# A helical minibinder against a PAS domain-containing protein

The target was a PAS domain-containing protein from Alphaproteobacteria. Its binding site combined hydrophobic residues from strands and helices with several charged side chains.

Target sequence: MSIGRAAARHKSIVLPPIDLDVTLACEAPEVQAGLAYWREKAAGRPMPLRSDVKPEEIARLLPHLCLFELRKTPAGVELFPRLAGAKFEEVFGPIHNKPLATVLAPEILERWRGGAAAVVELAAPLRLTGNVLHQDKTFIRFEIIMAPLSHDGSEIDMFFLVSHFEMEELSF

Starting minibinder, 84 residues: GKEEIREAIKEVEEAIDELTEIEEPIDLVMSYFSFQVVYGDEVSEETKKKMRETIRELKPISTKLRSEIVKLKQILFKLRRMLR

The predicted pose of the binder on its target:
Amino acid sequence: MSIGRAAARHKSIVLPPIDLDVTLACEAPEVQAGLAYWREKAAGRPMPLRSDVKPEEIARLLPHLCLFELRKTPAGVELFPRLAGAKFEEVFGPIHNKPLATVLAPEILERWRGGAAAVVELAAPLRLTGNVLHQDKTFIRFEIIMAPLSHDGSEIDMFFLVSHFEMEELSF
Amino acid sequence: GKEEIREAIKEVEEAIDELTEIEEPIDLVMSYFSFQVVYGDEVSEETKKKMRETIRELKPISTKLRSEIVKLKQILFKLRRMLR
Repeated sequence: MSIGRAAARHKSIVLPPIDLDVTLACEAPEVQAGLAYWREKAAGRPMPLRSDVKPEEIARLLPHLCLFELRKTPAGVELFPRLAGAKFEEVFGPIHNKPLATVLAPEILERWRGGAAAVVELAAPLRLTGNVLHQDKTFIRFEIIMAPLSHDGSEIDMFFLVSHFEMEELSF
Repeated sequence: GKEEIREAIKEVEEAIDELTEIEEPIDLVMSYFSFQVVYGDEVSEETKKKMRETIRELKPISTKLRSEIVKLKQILFKLRRMLR
């Protein structure tokens, strides 16, 4: 399954890309725990099944957790937050059960599509860092592990995300 | 003087800690119930309905607590600047 098939027809707004870290040098404790859990559930396979993720095993991570589905539509491939933890929604607002294309500006959406495409290409977790840049939250930094999942083990059709957000202190 | 400001800082820090301790379990419950509503194969539809109702009731409480914590942090920032 592929994301990022969009035609590149626009030259309007260019935002800094999300920094992609293949070394997985996770710093926030909840991000470290998320990666460790994902690896444990993969158990030597390329990735876990969605059903391998048990909420009772990671209850304290759940406010930081999102599960994004890759959904095919007539317009292409969409990122669909089937589950979005409270800490994530504090930053991005109510995204649960809404295609990201309907709640994010196109330039913000393209950043997230780029990250998702990289995870699919690598077929492995990536550590994503950057500024949120959503609305007036330009001072918020994120660290997110984004890792592939599959419902049936045949293809990547979901992402497991565990997030950390912190506000940069504005000193003069 | 500055000693009274230091004591005010300590009291505001304690208030933030106490409110955070209340807010965190609420976030955990809402997040756990949200997961079970979506993916809980062994959770009955009747139980899922009750979980959705609980989430709906907790959300305004969580939102209010979060708002108050932010306000106290803003006050704390101002108090700390007064010590410079």

All structures and effects on binding were computed rather than measured. Each mutation was made in the binder and judged against the parent, meaning the best design up to that point.

## Helix 1 and the target's leucines

The Y39E mutant was built from the starting design, whose Tyr39 lay against target Arg50, Leu67 and Arg82. It was predicted to be a far weaker binder. No reliable pose emerged, so the damage could not be traced, although glutamate would be a poor substitute for a ring resting on leucine.

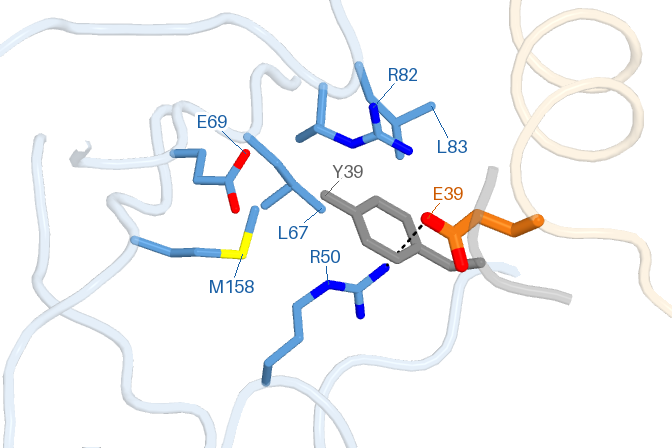
Y39E, with the old side chain in gray, the new one in orange, and target residues including Arg50, Leu67 and Arg82 in blue. In every panel, a dashed line is a polar contact in that particular model; the discussion ignores those that don't recur across predictions.

S31Y enlarged a serine that sat against target Leu62 and Pro63. It made predicted binding much weaker. The tyrosine touched target Leu62, Leu65, Leu83 and Gly85 and hydrogen-bonded to the Leu65 backbone, but binder Glu23 lost its salt bridge to target Lys87, and binder Asp27 and Leu28 changed contacts. The ring probably displaced the helix.

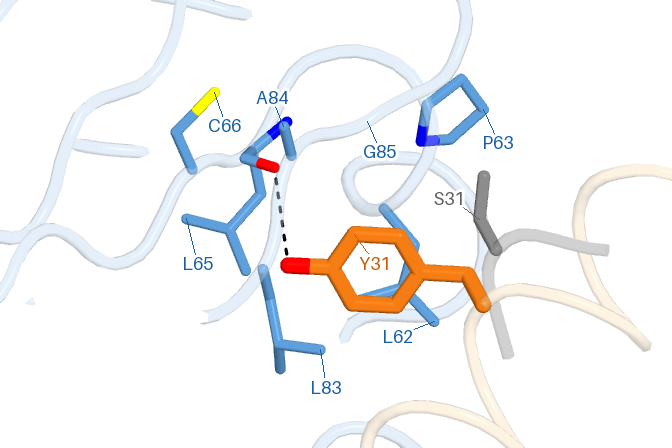
S31Y among target Leu62, Pro63, Leu65, Leu83 and Gly85.

## The helix 2 flank

K73Y replaced a lysine that had no consistent target contact. Predicted affinity improved, and this mutant became the parent. Tyr73 lay against target Met167, binder Phe77 reached target Glu168, and binder Ser31 gained a hydrogen bond to the backbone of target Ala86. Aromatic rings pair well with methionine, which may have anchored this flank.

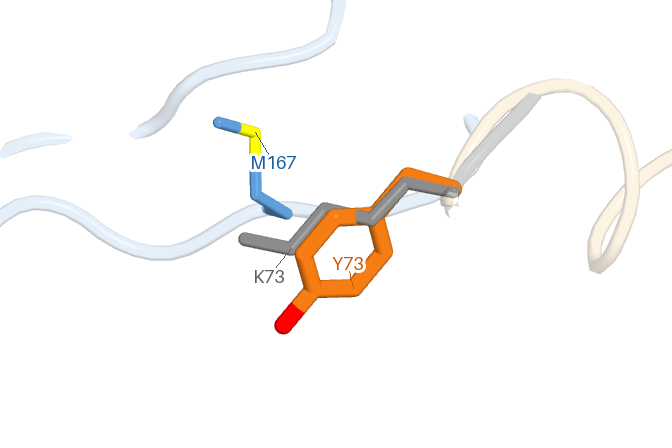
K73Y beside target Met167, with the old binder laid onto the new pose.

## The hydrophobic patch and its charged borders

Y39D removed the ring that, in this parent, touched target Arg50, Leu67 and Leu83. Versus the parent, it was predicted to bind worse. Aspartate formed a salt bridge with Arg50 but reached neither leucine, and binder Phe35 lost target Val53. Charge pairing apparently could not repay the lost packing.

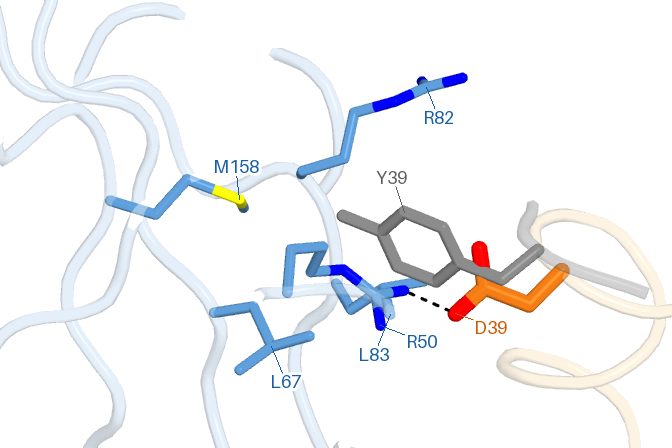
Y39D near target Arg50, Leu67 and Leu83.

Consider S31Q, at the serine that touched target Leu62 and Pro63 and now bonded to the Ala86 backbone. Computed affinity fell sharply. Glutamine met target Leu62 and Gly85 without that hydrogen bond, and binder Asp27 lost its salt bridge to target Lys87. As with tyrosine, the space seemed too tight for a larger residue.

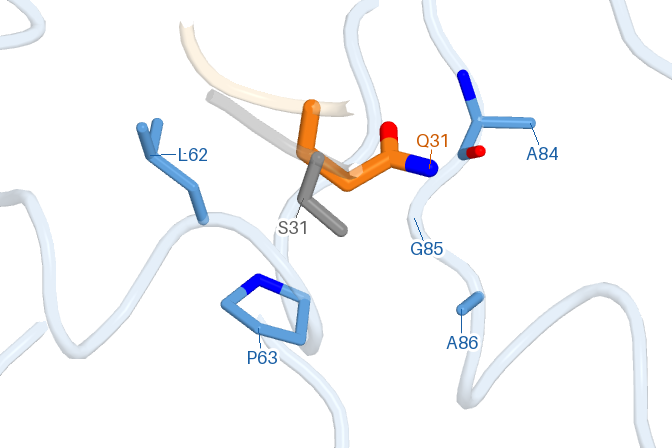
S31Q beside target Leu62, Pro63, Gly85 and Ala86.

The Y39W mutant put a larger ring where tyrosine met target Arg50, Leu67 and Leu83. It was modelled as the weaker binder. Tryptophan kept those partners and added target Arg82 and Met158, but binder Phe35 lost target Leu65. The extra bulk may have disturbed its neighbour's fit.

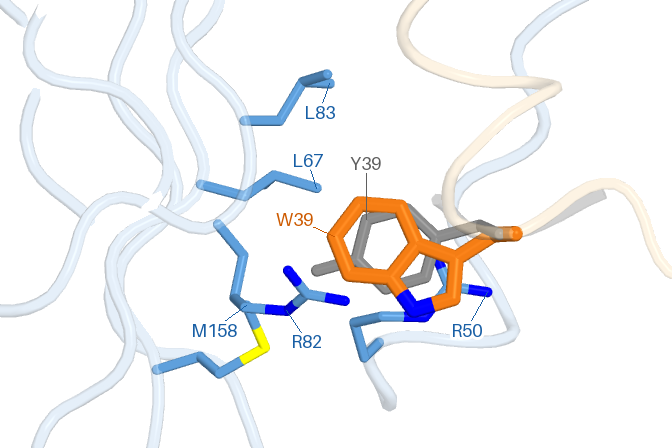
Y39W with target Arg50, Leu67, Arg82, Leu83 and Met158.

On helix 2, R66I replaced an arginine that leaned on target Glu90 and formed a salt bridge with it, while lying near the like-charged target Lys87. It made predicted binding little different and was not kept. Isoleucine still touched Glu90, and the loss of an attraction may have been offset by the loss of a repulsion.

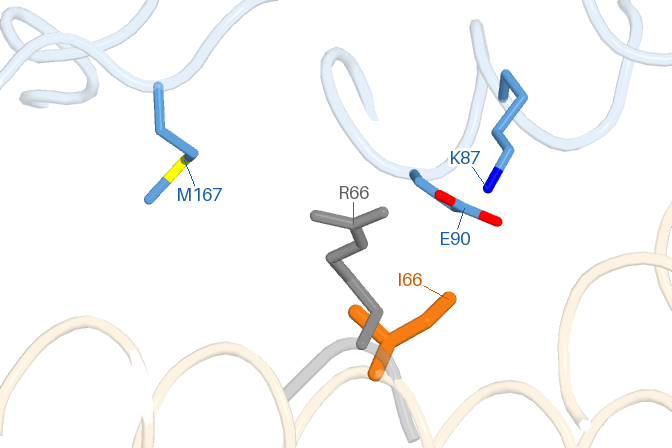
R66I near target Lys87, Glu90 and Met167.

Y39E was then made in the Tyr73 parent, taking the ring away from target Arg50, Leu67 and Leu83. Predicted affinity was greatly reduced. Glutamate paired with Arg50 but left both leucines, while binder Tyr32 and Phe35 lost target Pro55 and Val53, respectively. The disruption appeared to spread along the helix.

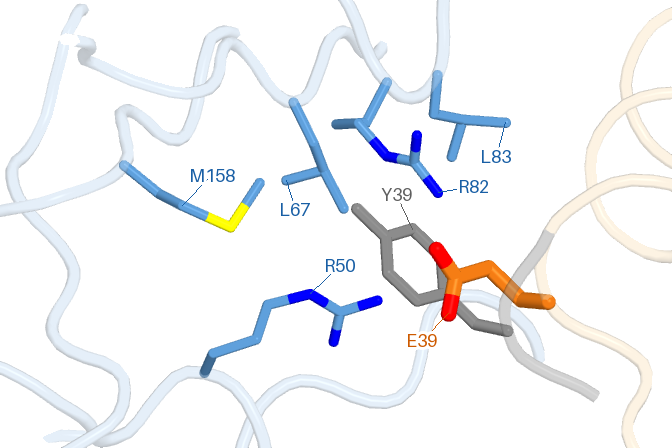
Y39E beside target Arg50, Leu67 and Leu83.

V38F enlarged a valine that rested on target Arg82. Versus the parent, it was expected to bind worse. Phenylalanine contacted target Leu83, His96 and Asn97 instead, and binder Tyr39 picked up Arg82. These contacts did not clearly explain the decline.

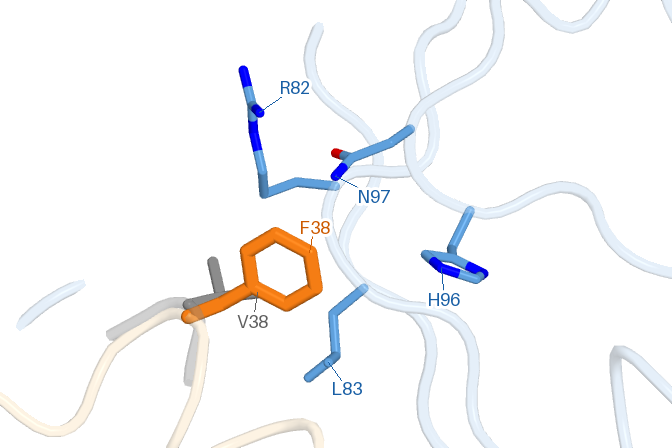
V38F among target Arg82, Leu83, His96 and Asn97.

Consider F35I, at a ring surrounded by target Val53, Pro55, Leu62, Leu65 and Leu83. Modelled affinity dropped steeply, and the mutant could not be placed on the target with confidence. Isoleucine, though hydrophobic, was probably too short and too differently shaped to fill this pocket.

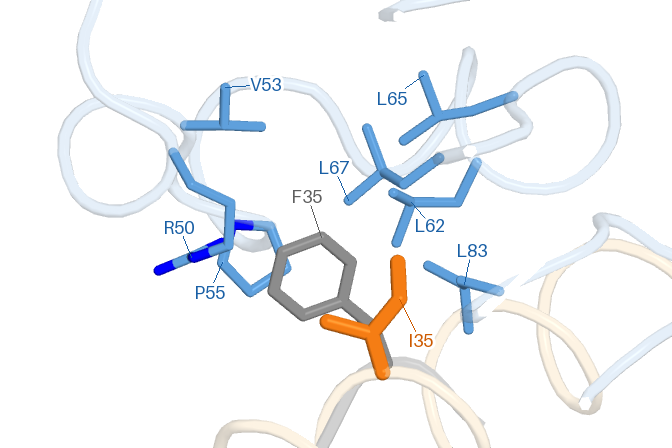
F35I laid onto the parent's pose, amid target Val53, Pro55, Leu62, Leu65 and Leu83.

The Y32R mutant replaced a tyrosine lying against target Pro55 and Leu62. It was predicted to be the weaker binder. Arginine retained only Leu62, suggesting that the flat ring's contact with proline had been useful.

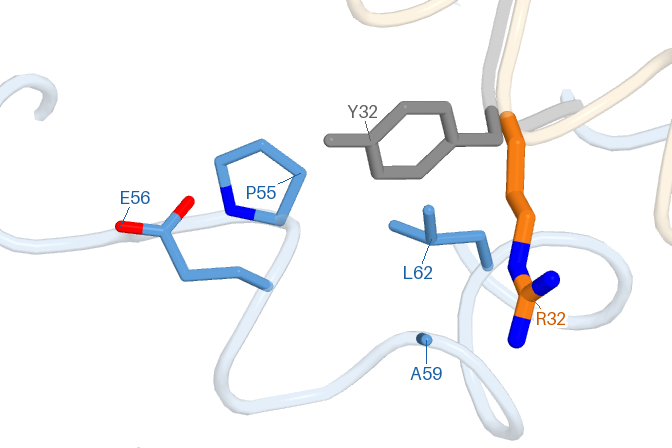
Y32R near target Pro55, Glu56, Ala59 and Leu62.

R81K changed a helix 2 arginine that only grazed target Glu169. It left computed binding about the same and was not carried forward. Lysine merely brushed target Phe172, so probably neither side chain contributed much.

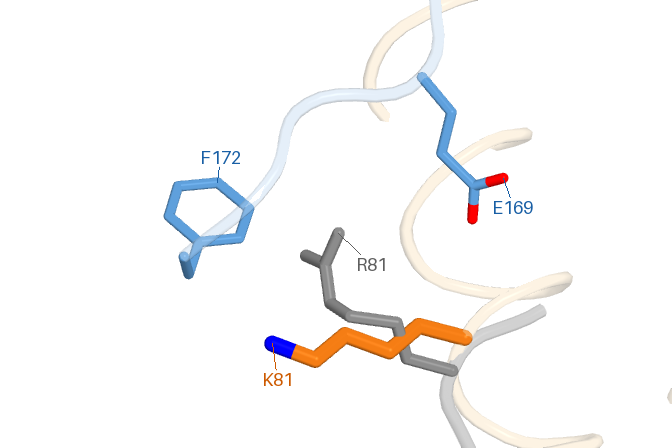
R81K with target Glu169 and Phe172.

E23P removed a helix 1 glutamate that paired with target Lys87 and lay near target Glu90. Predicted affinity was reduced. Proline made no lasting contact, and binder Tyr73 and Phe77 came away from target Met167 and Glu168. Either the missing salt bridge or proline's tendency to distort helices could have been responsible.

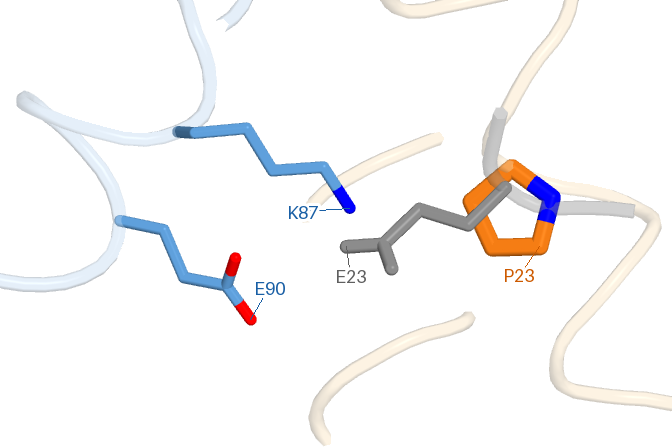
E23P near target Lys87 and Glu90.

Y39Q put a neutral amide in place of the ring on target Arg50, Leu67 and Leu83. Versus the parent, it was predicted to bind far worse. Glutamine hydrogen-bonded to Arg50 but missed the leucines, and binder Asp27, Phe35 and Val38 also lost contacts. Negative charge alone therefore seemed unlikely to explain the results here; the common factor was the loss of tyrosine's particular fit.

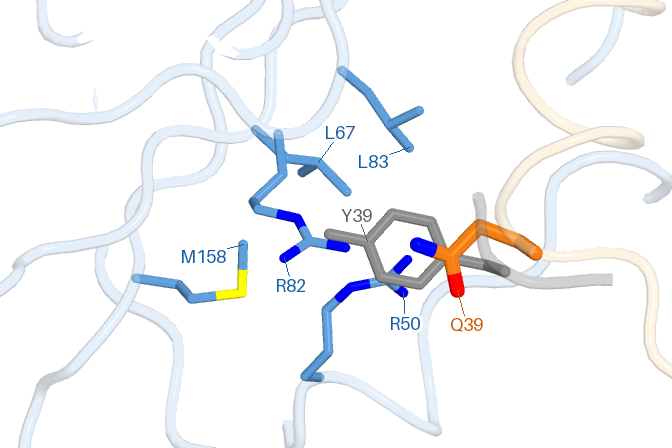
Y39Q beside target Arg50, Leu67 and Leu83.

## Around target Lys87 and Glu90

Consider E24D, which shortened a helix 1 glutamate with no stable partner on the target. Predicted affinity was raised, and the mutation joined K73Y in the parent. Asp24 formed a salt bridge with target Lys87. Since the charge was unchanged, the shorter side chain probably held its carboxylate in a better position.

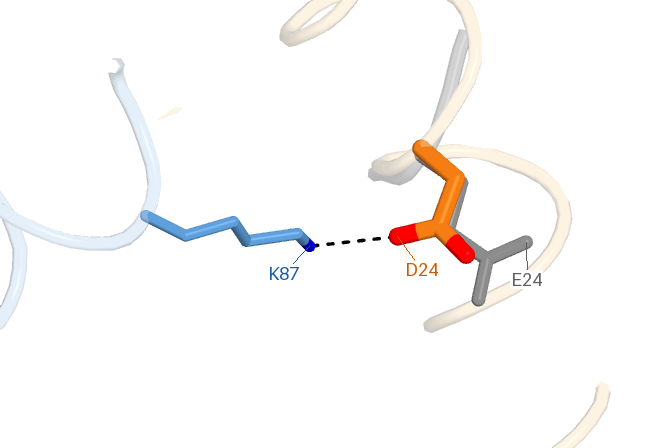
E24D beside target Lys87.

The R66F mutant was built from this new parent, in which Arg66 rested against target Glu90. It was modelled as the stronger binder and became the parent. Phe66 kept that contact and reached target Met167, while binder Val70 gained target Phe139. Isoleucine had touched only Glu90, albeit in an earlier parent, so the ring's reach likely mattered more than removing the charge.

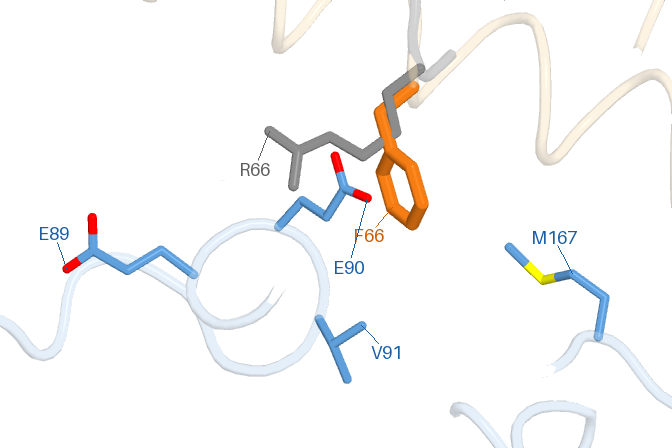
R66F with target Glu89, Glu90, Val91 and Met167.

## Around target Glu169 and Phe139

R81Y replaced an arginine that now formed a salt bridge with target Glu169. It made no appreciable difference to predicted binding, and the parent stayed. Tyrosine found no regular partner, suggesting that this peripheral salt bridge had been worth little.

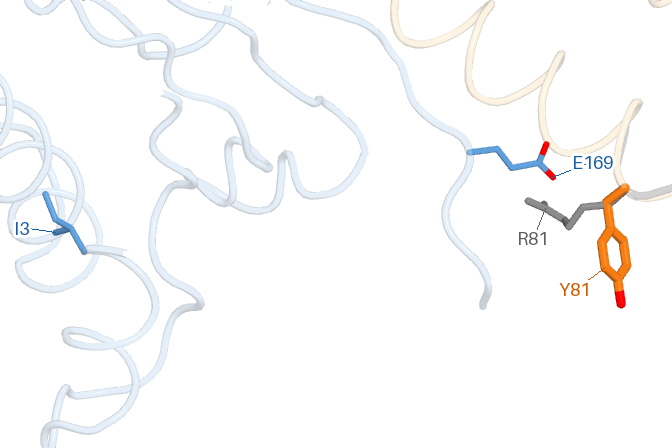
R81Y with target Ile3 and Glu169.

Q74V changed a helix 2 glutamine that lightly brushed target Phe139. Computed affinity was essentially unchanged, and the mutation was not kept. Valine made no persistent contact, consistent with a position at the margin of the interface.

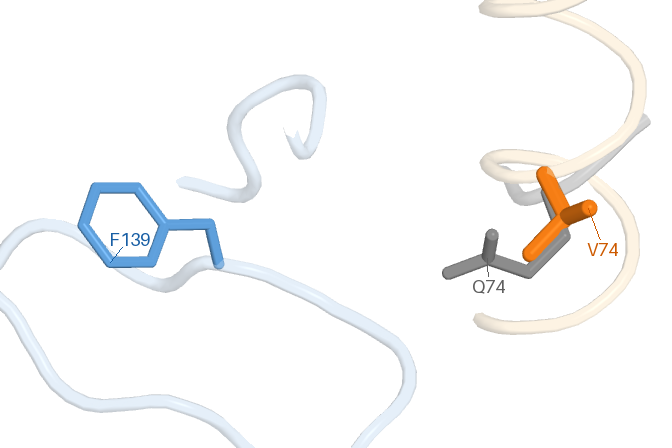
Q74V near target Phe139.

## The interface as a whole

The best design was E24D+R66F+K73Y. It had a confidently modelled interface and was predicted to bind far better than the starting design.

Its sequence: GKEEIREAIKEVEEAIDELTEIEDPIDLVMSYFSFQVVYGDEVSEETKKKMRETIRELKPISTKLFSEIVKLYQILFKLRRMLR

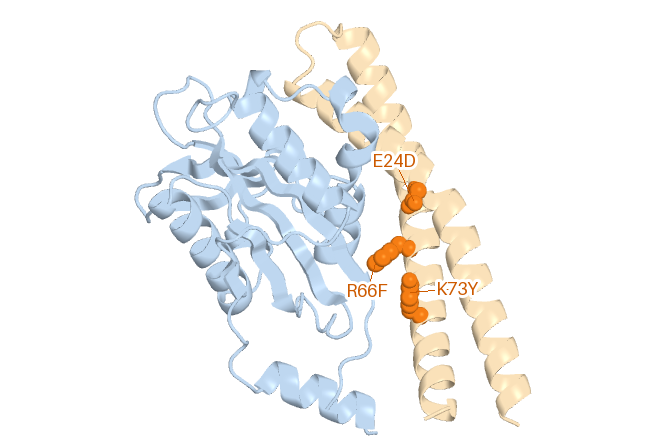
The final complex, with the target in pale blue, the binder in pale orange, and the side chains changed by E24D+R66F+K73Y as orange spheres.

On binder helix 1, the predictions favored closely fitted aromatic rings: Phe35 in the hydrophobic pocket, Tyr32 against target Pro55, and Tyr39 across target Arg50 and Leu67. Beside them they favored a small serine at 31 and a compact valine at 38, with acidic residues at 23 and 24 joining binder Asp27 around target Lys87. Aspartate suited position 24 better than glutamate. On helix 2, they favored aromatic residues at 66 and 73 against target Met167, while positions 74 and 81 tolerated the substitutions tried.

The predictions argued against added bulk at binder positions 31, 38 and 39, proline at 23, and giving up the rings at 32, 35 or 39, even where a salt bridge or hydrogen bond came in exchange.